Engineer: The target is LolB, an outer-membrane lipoprotein from Burkholderiales. The site spans a set of strands and their adjoining loops.

Target sequence: MSGMLARRALLLAAALGLSACALPPRAPDTAGQPYWNGRLGLQVDGDKPQSFSAGFELRGAPQAGELSLYSPLGATLAQLRWAPGMAELQADGQRRQYPSIDALTQEATGTALPLPALFAWLDGQPADVPGWQADLSRIADGRLIARRSAPLPTAELRIVLQLP

Starting minibinder: MEEAIRLFRRKGKELLRELETMDFEDEEKFRDYQQKELAFLEEMIKIFRENGLDDEEIERKYEEESRKVFKEFGLDFDEYLNFLFSQ

Analyst: All structures and binding changes here come from computation, not experiment. The binder starts with L15, F40, V69 and F70 around target loop residue L73, and E37 paired with target R39. Each round is compared with the reference, the best design so far.

Engineer: What comes of S to T at position 66 and S to V at position 86?

Analyst: Predicted affinity is about level, so the reference stays. On helix 3, threonine's extra methyl sits more snugly against target L73 and A75. On helix 4, valine only grazes the target, as serine does.

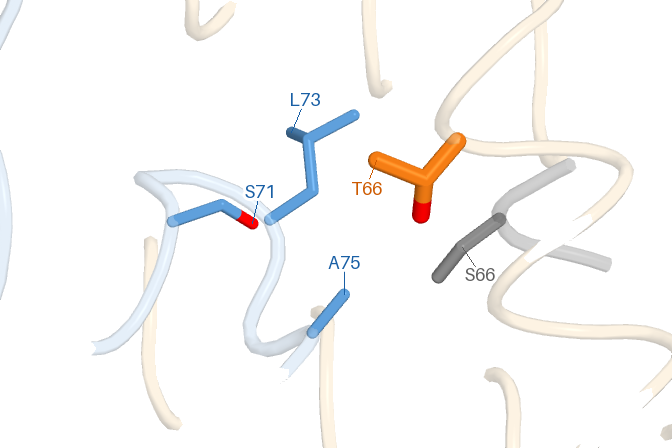
S to T at position 66, old side chain gray and new orange, with target S71, L73 and A75 in blue. Throughout, dashed lines are the polar contacts of just the one model drawn; the discussion ignores those that don't recur across predictions.

Engineer: And Y to E at position 80, with F to M at position 83?

Analyst: That is a poorer predicted binder, with no reliable placement. In the reference's helix 4, Y80 rests against target F52 and L77, and F83 against target Q50. A charge probably suits that greasy patch badly, though either swap could contribute.

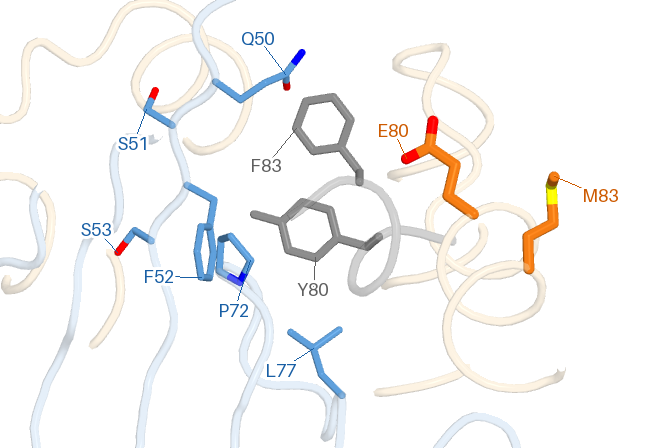
Y to E at position 80 and F to M at position 83, overlaid on the reference pose by target Q50, F52 and L77.

Engineer: How about G to F at position 12 and F to L at position 30?

Analyst: Predicted affinity falls sharply, and the pose is uncertain. Beforehand, G12 on helix 1 just brushes target L73 and F30 on helix 2 has no steady partner, so the contacts don't explain it.

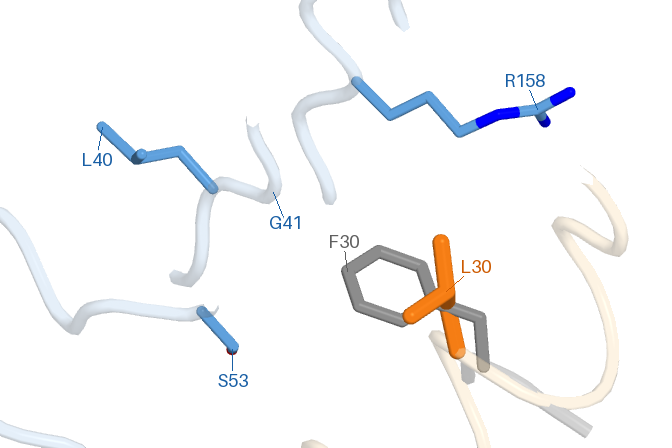
F to L at position 30, overlaid on the reference pose by target L40, G41 and R158.

Engineer: Next, I to V at position 58 and R to E at position 67?

Analyst: The pair is predicted to be very damaging, leaving no dependable pose. Both lie on helix 3, where I58 has no steady target contact and R67 skims target D92. Glutamate might repel that aspartate.

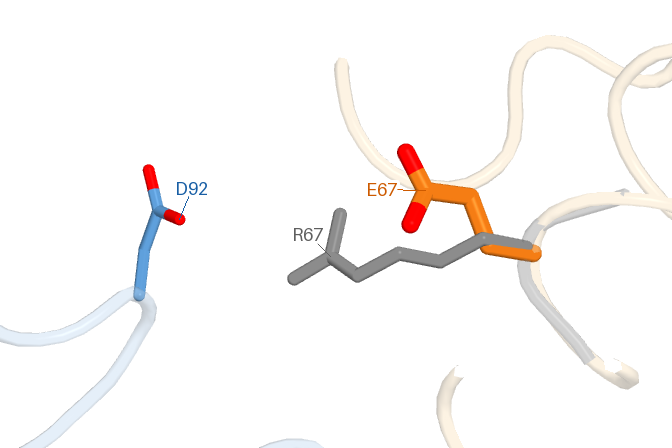
R to E at position 67, overlaid on the reference pose by target D92.

Engineer: What about R to F at position 31 and Q to G at position 34?

Analyst: These helix 2 swaps are predicted to be tolerated, without gain, and aren't kept. Phenylalanine reaches target R143 and I145 where arginine has no steady partner, while position 34 stays marginal. The pose shifts and binder Y62 loses its hydrogen bond to target L73, perhaps offsetting the new packing.

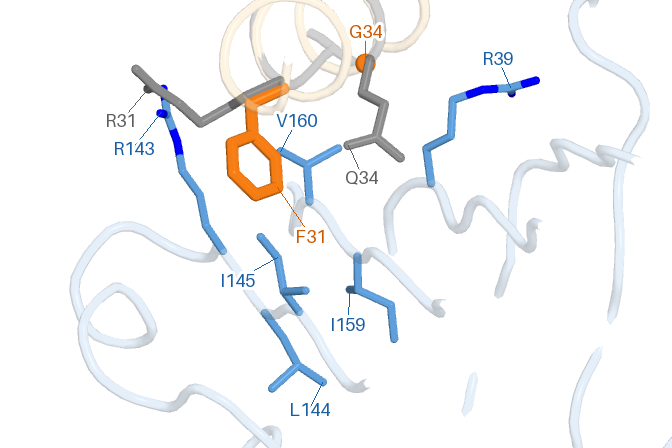
R to F at position 31 and Q to G at position 34 near target R39, R143 and I145, with the old binder overlaid on the new pose.

Engineer: And R to M at position 67, with Y to R at position 80?

Analyst: The modelled interaction gets weaker and its geometry is unresolved. Arginine's light touch on target D92 is given up, along with the ring against target F52 and L77. Both charges at binder position 80 now accompany losses, suggesting the ring matters.

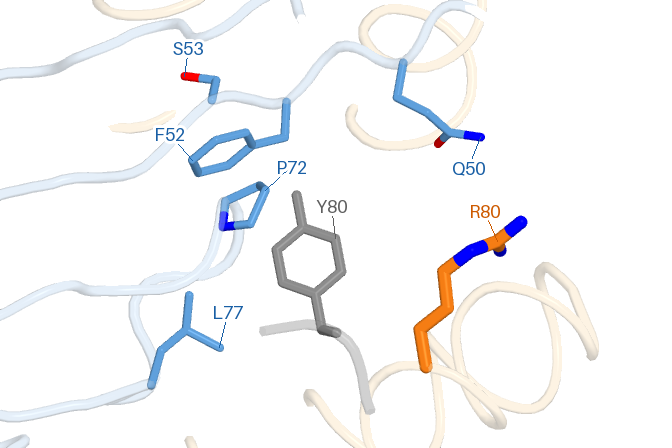
Y to R at position 80, overlaid on the reference pose by target F52 and L77.

Engineer: What follows from E to D at position 37 and E to K at position 59?

Analyst: They are expected to reduce affinity greatly, and no clear pose emerges. E37 on helix 2 forms a salt bridge with target R39 and touches target P72; the shorter aspartate may not reach. E59 on helix 3 has no steady contact, but its charge reversal could also matter.

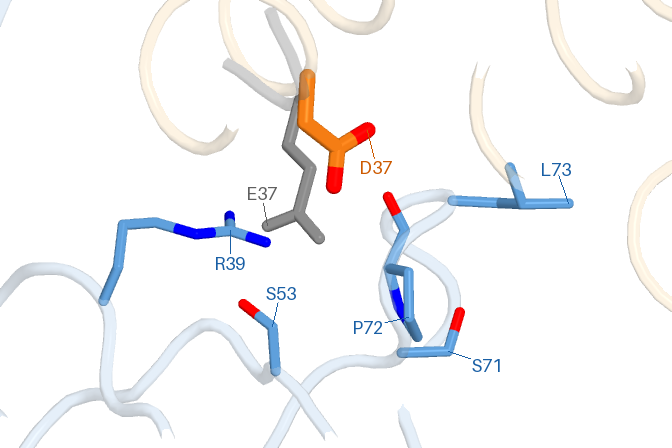
E to D at position 37, overlaid on the reference pose by target R39 and P72.

Engineer: How about I to E at position 45 and F to L at position 85?

Analyst: Predicted affinity rises, and this becomes the reference. On helix 2, glutamate makes a salt bridge to target R7 where isoleucine has no steady partner. On helix 4, leucine touches target A108 and T109 more lightly than phenylalanine. The pose also shifts, bringing binder F24 against target G41 and Q43, so neither swap earns sole credit.

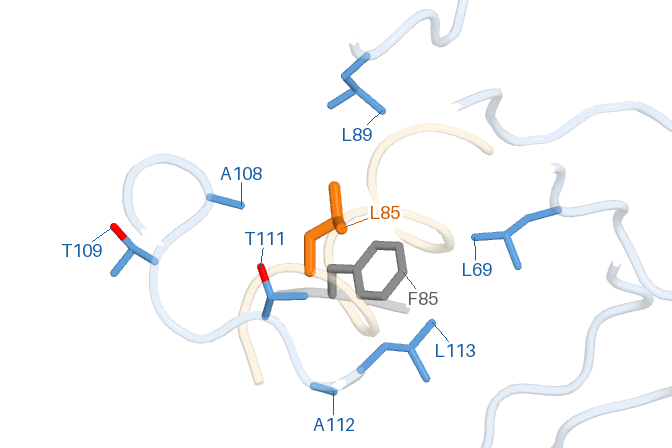
F to L at position 85, with target L89, A108 and T109.

Engineer: Then E to L at position 37 and L to K at position 85?

Analyst: This is a far poorer predicted binder, with uncertain placement. Leucine cannot reproduce glutamate's salt bridge to target R39 or hydrogen bond to target S53. Lysine also puts a charge near target L89 and A108, a possible further cost.

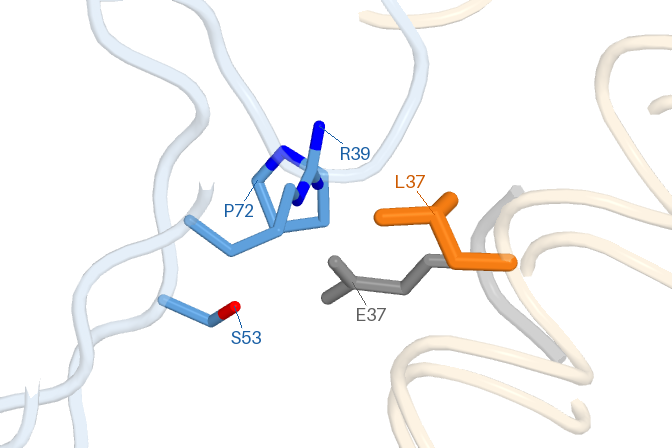
E to L at position 37, overlaid on the reference pose by target R39, S53 and P72.

Engineer: And L to Y at position 19, with Q to L at position 34?

Analyst: The modelled interaction gets much weaker. Position 19 on helix 1 trades target S53 for P72, and position 34 loses target R39 and V160. The pose shifts, separating binder E63 from target A75 and T76, possibly to accommodate the bulkier tyrosine.

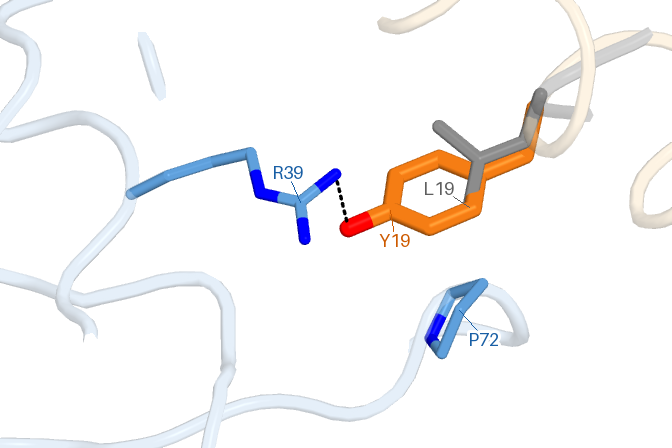
L to Y at position 19 near target R39 and P72, with the old binder overlaid on the new pose.

Engineer: What of E to L at position 59 and S to V at position 66?

Analyst: Predicted affinity falls steeply, with no trustworthy pose. In the current reference, binder E59 pairs with target R8, and binder S66 hydrogen-bonds to target S71. Neither nonpolar replacement can do that, whereas the threonine tolerated earlier keeps a hydroxyl.

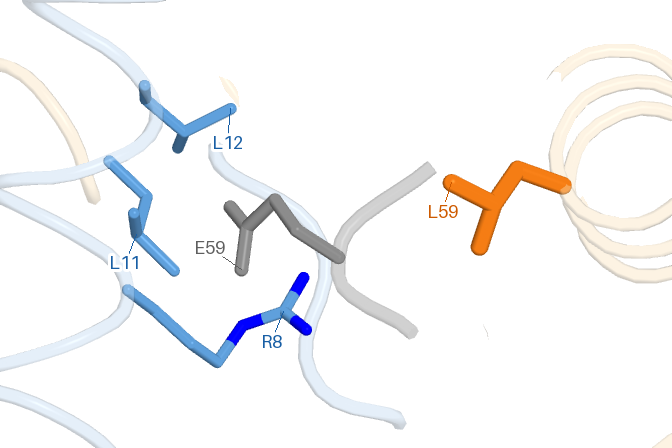
E to L at position 59, overlaid on the reference pose by target R8 and L11.

Engineer: Next, E to A at position 42 and Y to F at position 80?

Analyst: They are predicted to be damaging. On helix 2, alanine loses glutamate's contact with target M1. Phenylalanine still meets target F52 and L77, but loses target P72 and the hydrogen bond to the backbone of target S53. Tyrosine's hydroxyl may therefore count too.

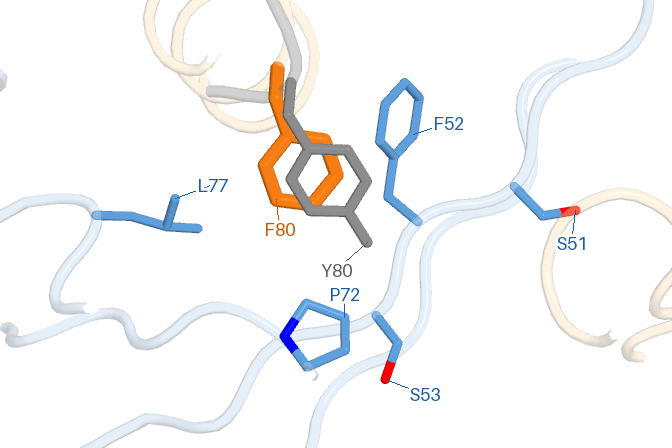
Y to F at position 80, with target F52, S53, P72 and L77.

Engineer: How about E to M at position 37 and L to K at position 38?

Analyst: These are expected to reduce affinity markedly, and the pose is undetermined. Methionine lacks the carboxylate that holds target R39 and S53. Lysine replaces a leucine grazing that same arginine and may repel it.

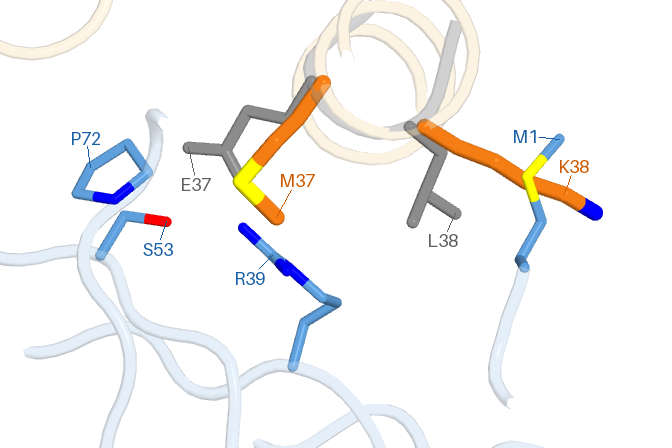
E to M at position 37 and L to K at position 38, overlaid on the reference pose by target R39 and S53.

Engineer: And F to W at position 24, with R to Y at position 31?

Analyst: That gives a better predicted binder, and both swaps carry forward. In a binder loop, tryptophan keeps phenylalanine's contacts with target G41, L42, Q43 and S51, adding packing against target R158 and a hydrogen bond to target S51. Tyrosine lies against target R143 and V160, probably relieving repulsion between arginines. Target R143 also switches its salt bridge from binder E27 to E28.

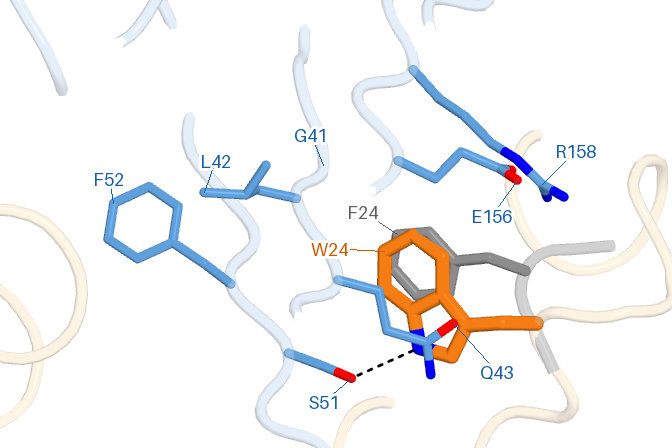
F to W at position 24, with target G41, Q43, S51 and R158.

Engineer: What about Y to F at position 62 and L to F at position 84?

Analyst: The modelled interaction gets stronger, making this the reference. On helix 3, position 62 moves from target R8 to G74. On helix 4, F84 keeps leucine's contacts with target L42, F52 and L113 and adds target L40 and L69. It plausibly fills that hydrophobic patch better, though its effect isn't isolated.

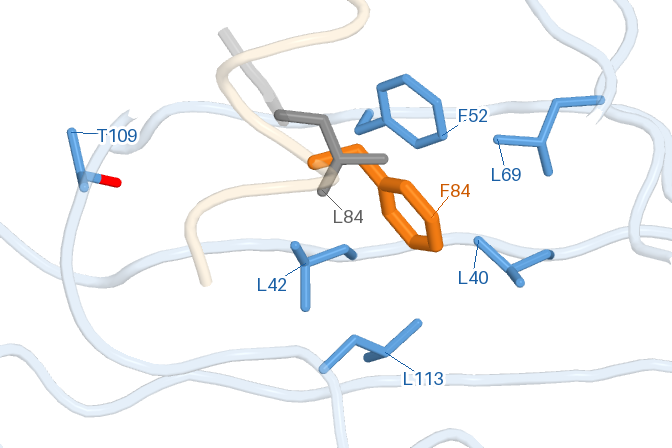
L to F at position 84, with target L40, L42, F52, L69 and L113.

Engineer: Which design is best overall?

Analyst: That one, a far better predicted binder than the start, with a confidently modelled interface. It carries W24, Y31, E45, F62, F84 and L85.

Final sequence: MEEAIRLFRRKGKELLRELETMDWEDEEKFYDYQQKELAFLEEMEKIFRENGLDDEEIERKFEEESRKVFKEFGLDFDEYLNFFLSQ

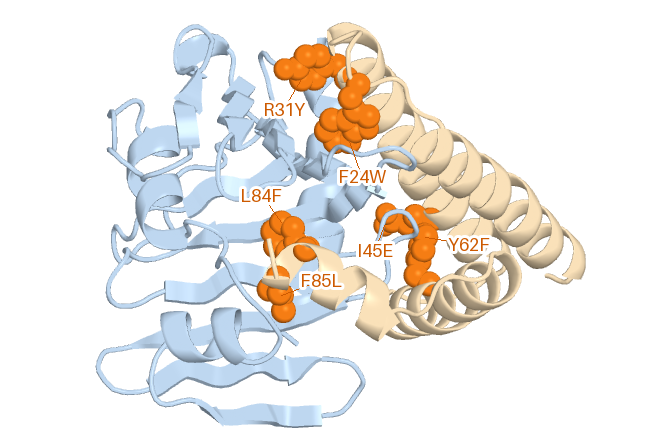
The final complex, target pale blue and binder pale orange, with changed side chains as orange spheres.

Engineer: So what does this target want?

Analyst: The predictions favor hydrophobic binder residues, including L15, F40 and F70, around target L73, and aromatics on the strands: binder W24, Y31, Y80 and F84. They also favor specific polar partners: glutamate at binder position 37 for target R39, hydroxyls at positions 66 and 80, and possibly glutamates at 45 and 59, although their salt bridges aren't evident in the final interface.

They argue against shortening or neutralizing binder E37, putting a charge at position 80, or placing like charges beside target R39 and R143. Because the swaps come in pairs, each single-position preference remains an inference.